The target is a response regulator receiver domain-containing protein from Chitinophaga.

Target sequence: MRKLNILIAENDAEGKVFIKESFEGSGLFNVMAIAENGEELKSIMEDSDIFYPDLILSDVAPGYDILYYIKTSEAFREIPVVTFASSSADDNIKKCQQLGAVRHFDKPDNPDRYHEFAKELYVFLSEE

Starting binder: MEELKKIRKELKRLFRKLRARLQILRRGRSGLSEEEREIAIAETEAAIEEVERAIREVKRRLQ

In silico complex, binder last:
């Protein structure tokens, strides 16, 4: 089973800790970095010679900017972008899907559910 | 020194193209048969390793 290199966009301090611990603890992901916003994500992508994630998981709030950057880049447009949010009624979910987000998930409502979230995400990407 | 910087830029561009190709192949979007796809994946993975090695060498020389 191949570990996936994941780049995450999340600005919530507790969320960042839960994601990193749960995703790396799952053995399914290598968390390359956690960016707080679209500008930081772009900087991370461009500063390294060999930085190329297998996927991007983004909170929907910066998701529009991130999708625009990724999908308009000839080099990066093949990277799947997945969004997540605490509210399923967020208008940004639909906008991100229209820009090419491949899937949207609800954020886990507690830390114990992040391990299951990592498994769901991995299975979804493996079936793509 | 300027020649090495140009080579580094070209290698970085090539690395990104190969990684994008690998994404297409692994996600089954290439239109290839299963056997052709597995061969192309292996060839692409090998090419990525060669480019990574070349990038490390160029970075070393620029230091």

All structures and outcomes here come from computational predictions of the interface, not from measurements.

## Design 1

If we introduce Arg16Met, Arg19Leu, Ala20Tyr and Arg27Val into the starting binder, we see far looser predicted binding. No reliable complex emerges. The lost arginines supply hydrogen bonds to the backbone of target Met45 and Tyr52 and salt bridges to its Asp54 and Glu128, which hydrophobic replacements cannot make. The starting binder remains the running best.

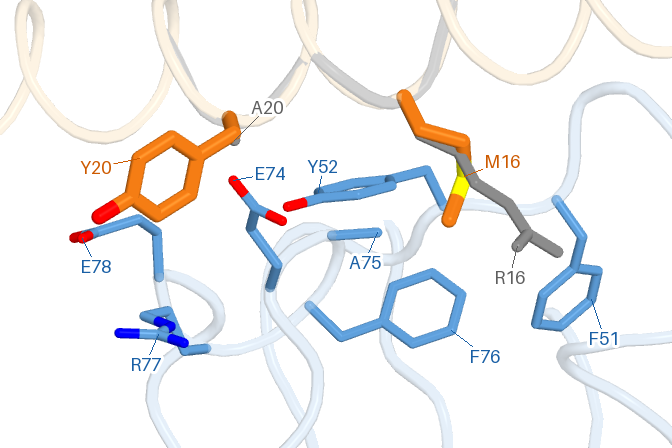
Arg16Met and Ala20Tyr on the earlier pose near target Tyr52, Ala75 and Glu78, with old side chains gray, new ones orange and target residues blue. Each close-up shows one of several predicted models, with close polar atoms joined by dashes; some don't hold up in repeat predictions, and the text doesn't count them.

## Design 2

For this binder, Arg19Tyr, Arg27Val and Ile55His are predicted to hinder binding severely. The edits remove the same two salt bridges and alter the packing partner of target Asp49. With no dependable pose, we cannot apportion the damage.

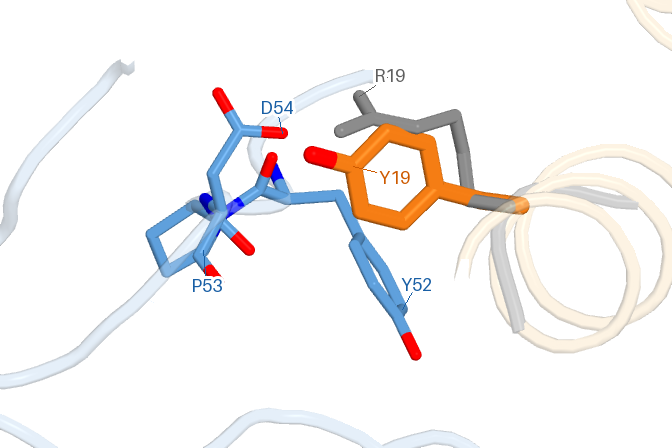
Arg19Tyr on the earlier pose beside target Tyr52, Pro53 and Asp54.

## Design 3

Here's the deal with Ala20Ser: it is predicted to bind about the same. Alanine only grazes target Tyr52, Ala75 and Glu78, and serine, also small, does much the same. Binder Lys59 loses its salt bridge to target Asp49, while binder Arg27 gains packing on target Glu128. Alanine stays.

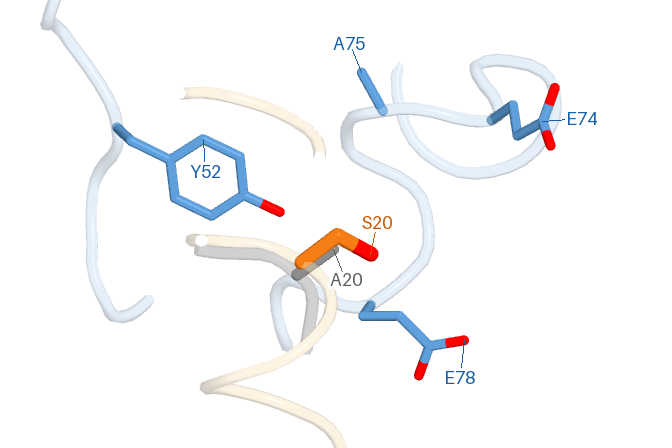
Ala20Ser near target Tyr52, Glu74, Ala75 and Glu78.

## Design 4

Glu52Phe in the binder likely makes a far poorer design than the running best. Glu52, on the second helix, merely brushes target Ile50, yet phenylalanine leaves no credible pose. So slight a contact does not explain the loss.

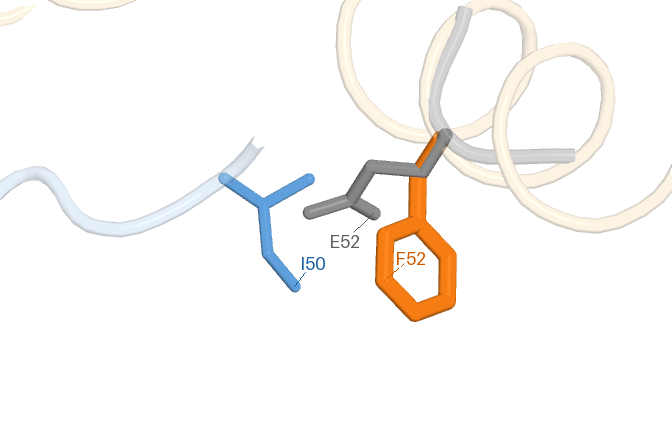
Glu52Phe beside target Ile50.

## Design 5

The predicted consequence of Phe15Tyr, Arg19Glu and Arg27Gly is greatly weakened binding. The complex cannot be placed reliably. Plausibly, Glu19 repels target Asp54 where arginine attracts it, while Gly27 both gives up the bridge to target Glu128 and loosens the helix.

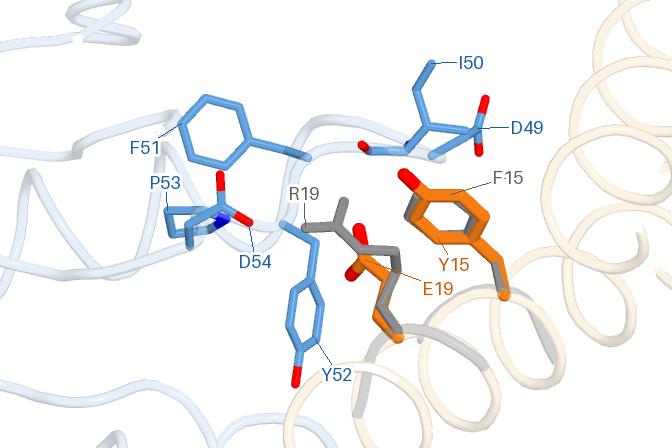
Arg19Glu and Phe15Tyr on the earlier pose near target Ile50, Tyr52 and Asp54.

## Design 6

If we introduce Lys12Val, Phe15Trp and Arg19Gly, the model gives much looser binding. Again the pose is uncertain. Valine cannot reproduce the lysine's hydrogen bond to the backbone of target Glu46, and glycine has no side chain to offer target Tyr52 or Asp54. Whether tryptophan fits against target Ile50 and Tyr52 remains open.

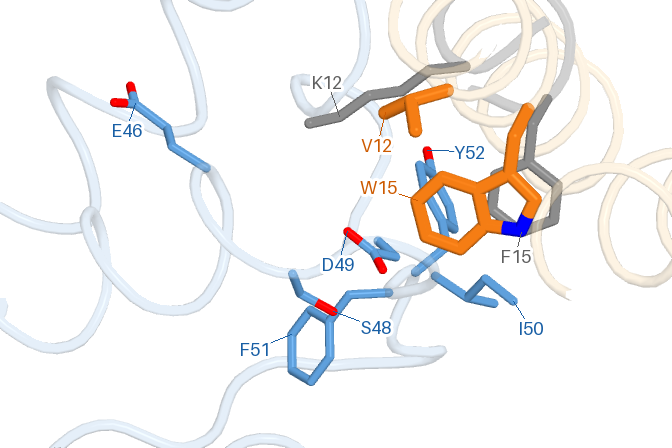
Phe15Trp and Lys12Val near target Glu46, Asp49, Ile50 and Tyr52.

## Design 7

For this binder, Gln23Ile helps predicted binding. Glutamine, on the first helix, hydrogen-bonds to the backbone of target Asp54 and rests against Glu78. Isoleucine gives up that bond but packs against target Glu78, Ile79 and Pro80. Covering this largely nonpolar loop surface appears to be worth more than the polar contact. This design becomes the running best.

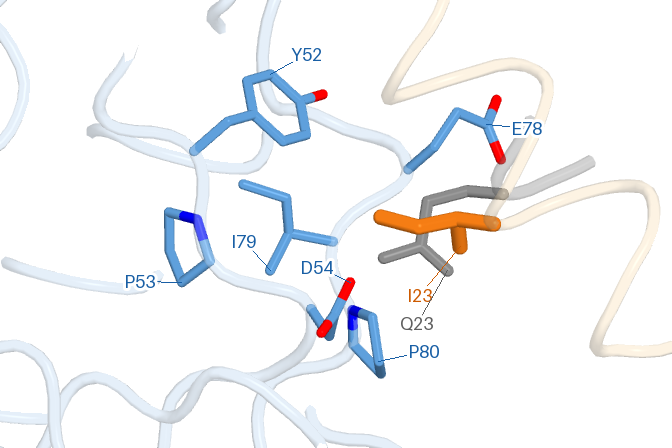
Gln23Ile among target Asp54, Glu78, Ile79 and Pro80.

## Design 8

Here's the deal with Arg8Asn, Lys12Gly and Arg26Asp: the variant is expected to bind far worse. No trustworthy pose forms. Removing the like-charge pairing of binder Arg26 with target Arg2 looks helpful, but the other edits strip two positive side chains from around target Asp49, which may outweigh any gain.

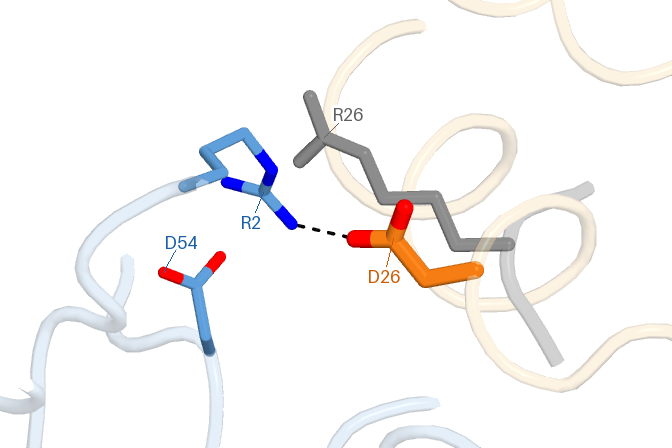
Arg26Asp near target Arg2 and Asp54.

## Design 9

Phe15Tyr, Arg19Gln and Ile24Arg in the binder are likely on par with the running best. Tyr15 preserves the ring's packing on target Ile50 and Tyr52, and Arg24 leans on target Glu78 as isoleucine does. Gln19 still packs on target Tyr52 but loses the backbone hydrogen bond and the Asp54 salt bridge, so neither seems indispensable. The running best is unchanged.

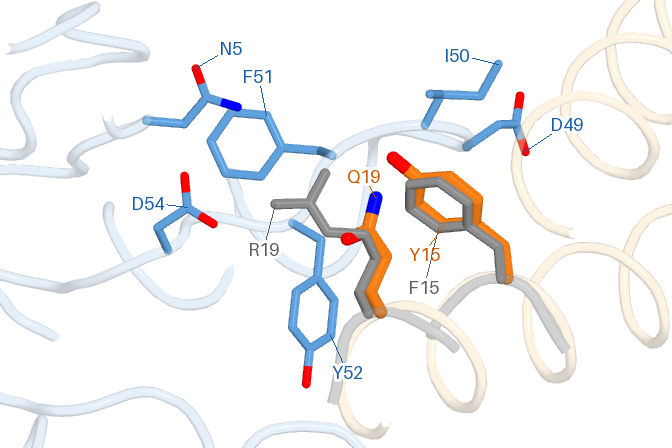
Phe15Tyr and Arg19Gln near target Ile50, Tyr52 and Asp54.

## Design 10

The computed consequence of Lys12Arg, Phe15Tyr and Arg19Gln is strengthened binding. Arg12 trades the hydrogen bond to target Glu46 for a salt bridge with Asp49. Tyr15 packs on target Ile50 and hydrogen-bonds to its backbone, though it loses its packing on Tyr52, where Gln19 still rests. Comparison with design 9 points toward Arg12, but position 24 differs too, so the credit is uncertain. All three edits enter the running best.

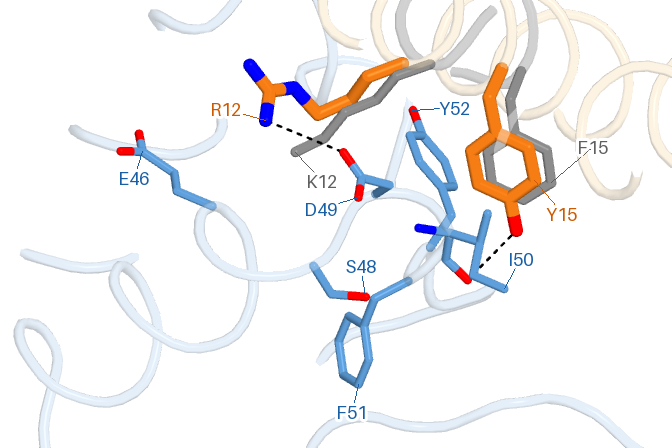
Phe15Tyr and Lys12Arg near target Glu46, Asp49, Ile50 and Tyr52.

## Design 11

If we introduce Arg12Lys, Arg16His, Gln19Gly and Ala20Ser, we expect looser binding. Lys12 swaps the salt bridge to target Asp49 for backbone hydrogen bonds to Glu46 and Ser48. His16 keeps its packing but loses the bond to target Met45, while Gly19 and Ser20 hardly reach the target. Thinner packing and the missing bridge may both contribute.

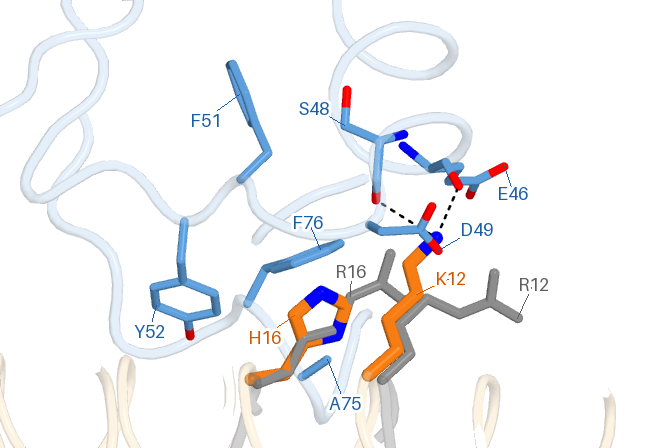
Arg16His and Arg12Lys near target Glu46, Asp49, Tyr52 and Phe76.

## Design 12

For this binder, Lys5Glu, Arg13Glu, Arg21Trp and Ile24Arg are predicted to help binding. Positions 5, 13 and 21 make no lasting target contact before or after, and position 24 still packs on target Glu78. Binder Ile23 gains packing on target Tyr52, but contacts explain little here. Trimming the first helix's dense positive charge might steady it. All four edits join the running best.

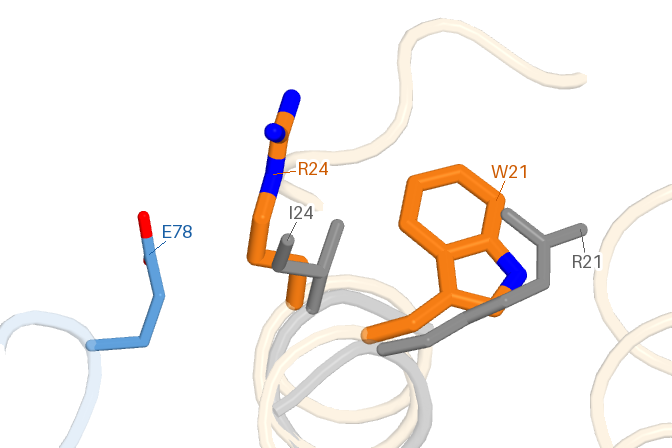
Ile24Arg and Arg21Trp, with target Glu78.

## Design 13

Here's the deal with Arg8Met, Tyr15Gly, Ile23Leu and Arg26Ala: predicted binding is far worse. The model finds no convincing pose. Gly15 removes the ring covering target Ile50 and Tyr52, and Met8 cannot form a salt bridge with target Asp49. Those losses could mask whatever Leu23 or Ala26 does.

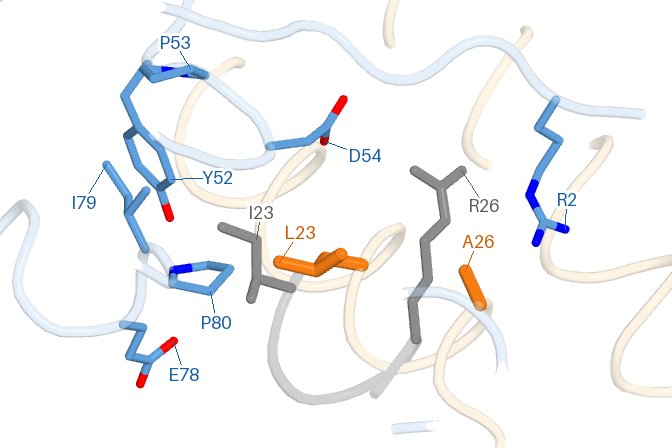
Ile23Leu and Arg26Ala near target Arg2, Tyr52, Ile79 and Pro80.

## Design 14

Arg8Pro, Arg24Trp and Arg27Gln in the binder likely fall far below the running best. No dependable complex appears. The edits remove salt bridges to target Asp49 and Glu128 and put a bulky ring where arginine meets Glu78. Proline, lacking a backbone amide hydrogen, may also disrupt the first helix.

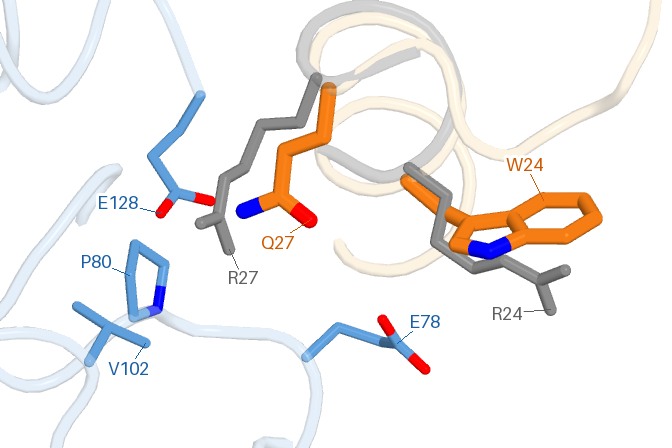
Arg27Gln and Arg24Trp on the earlier pose near target Glu78, Pro80 and Glu128.

## Design 15

The modelled consequence of Gln19Asn, Arg27Gln, Glu52Arg and Lys59Asn is weakened binding. Asn19 and Arg52 keep their packing on target Tyr52 and Ile50, respectively. However, Gln27 loses the bridge to target Glu128, Asn59 offers target Asp49 only a hydrogen bond, and binder Arg8 loses its bridge there. Binder Tyr15 and Ile23 also slip off target Tyr52. New salt bridges to target Glu46 and Glu78 apparently do not compensate.

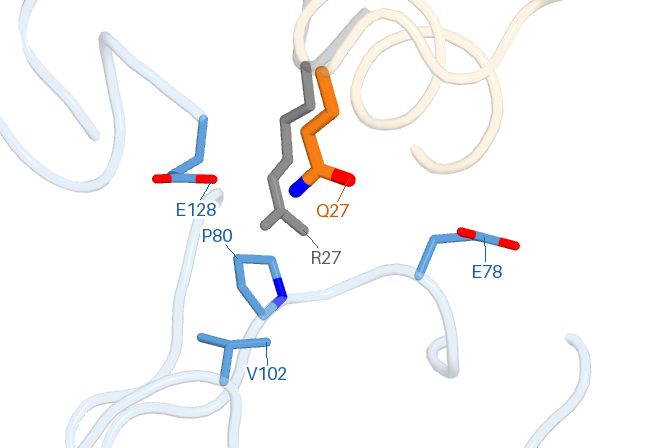
Arg27Gln near target Glu78, Pro80, Val102 and Glu128.

## Design 16

If we introduce Arg16Trp, predicted binding holds about steady. Tryptophan loses the hydrogen bond to target Met45 but still packs on Tyr52, Ala75 and Phe76, while binder Arg12 gains a bond to the backbone of target Glu46. Filling this site may matter more than charge. Arginine stays.

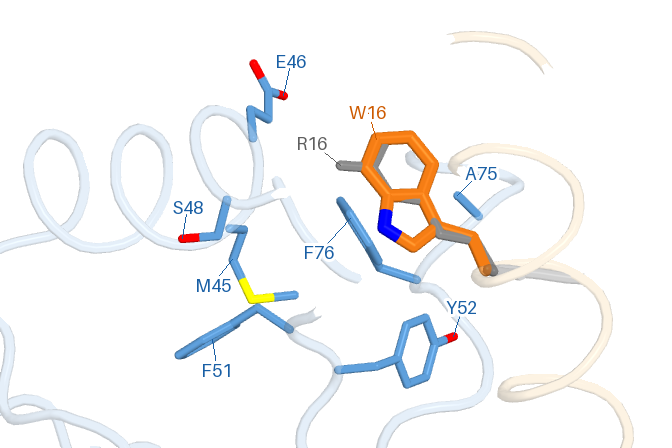
Arg16Trp near target Met45, Tyr52, Ala75 and Phe76.

## What the target wants

The best design overall is design 12, predicted to bind far better than the start. It carries Lys5Glu, Lys12Arg, Arg13Glu, Phe15Tyr, Arg19Gln, Arg21Trp, Gln23Ile and Ile24Arg.

Final binder: MEELEKIRKELRELYRKLQAWLIRLRRGRSGLSEEEREIAIAETEAAIEEVERAIREVKRRLQ

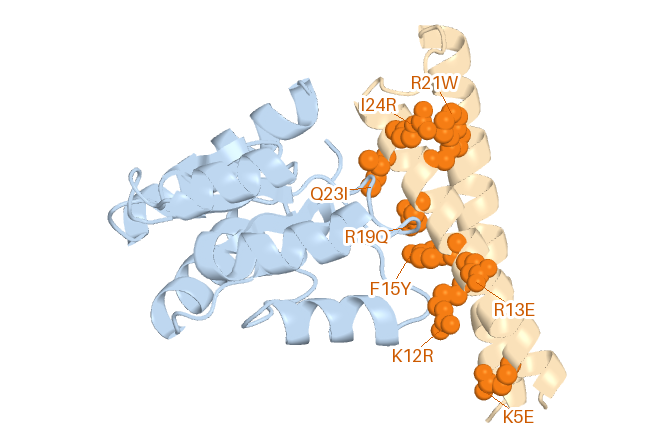
The final complex, with the target pale blue, the binder pale orange and the changed side chains as orange spheres.

The predictions favor a binder whose first helix packs across the target's loops, with positive charges at either end. For the packing, they favor an aromatic ring at position 15 against target Ile50 and Tyr52, a large side chain at 16 against Tyr52, Ala75 and Phe76, and glutamine or arginine at 19 along Tyr52. Isoleucine at 23, against target Ile79 and Pro80, is the one gain traced to a single edit. Position 20 accepts alanine or serine.

For the charges, they favor binder Arg8, Arg12 and Lys59 around target Asp49, and binder Arg27 and Arg29 facing target Glu128. The second helix adds packing on target Ile50 through Glu52, Ile55 and Arg56.

They disfavor phenylalanine at binder position 52. Every design that replaces Arg8 or Arg27, or puts glycine or proline in the first helix, also fares worse, although those edits always come with others, so these cautions are less certain.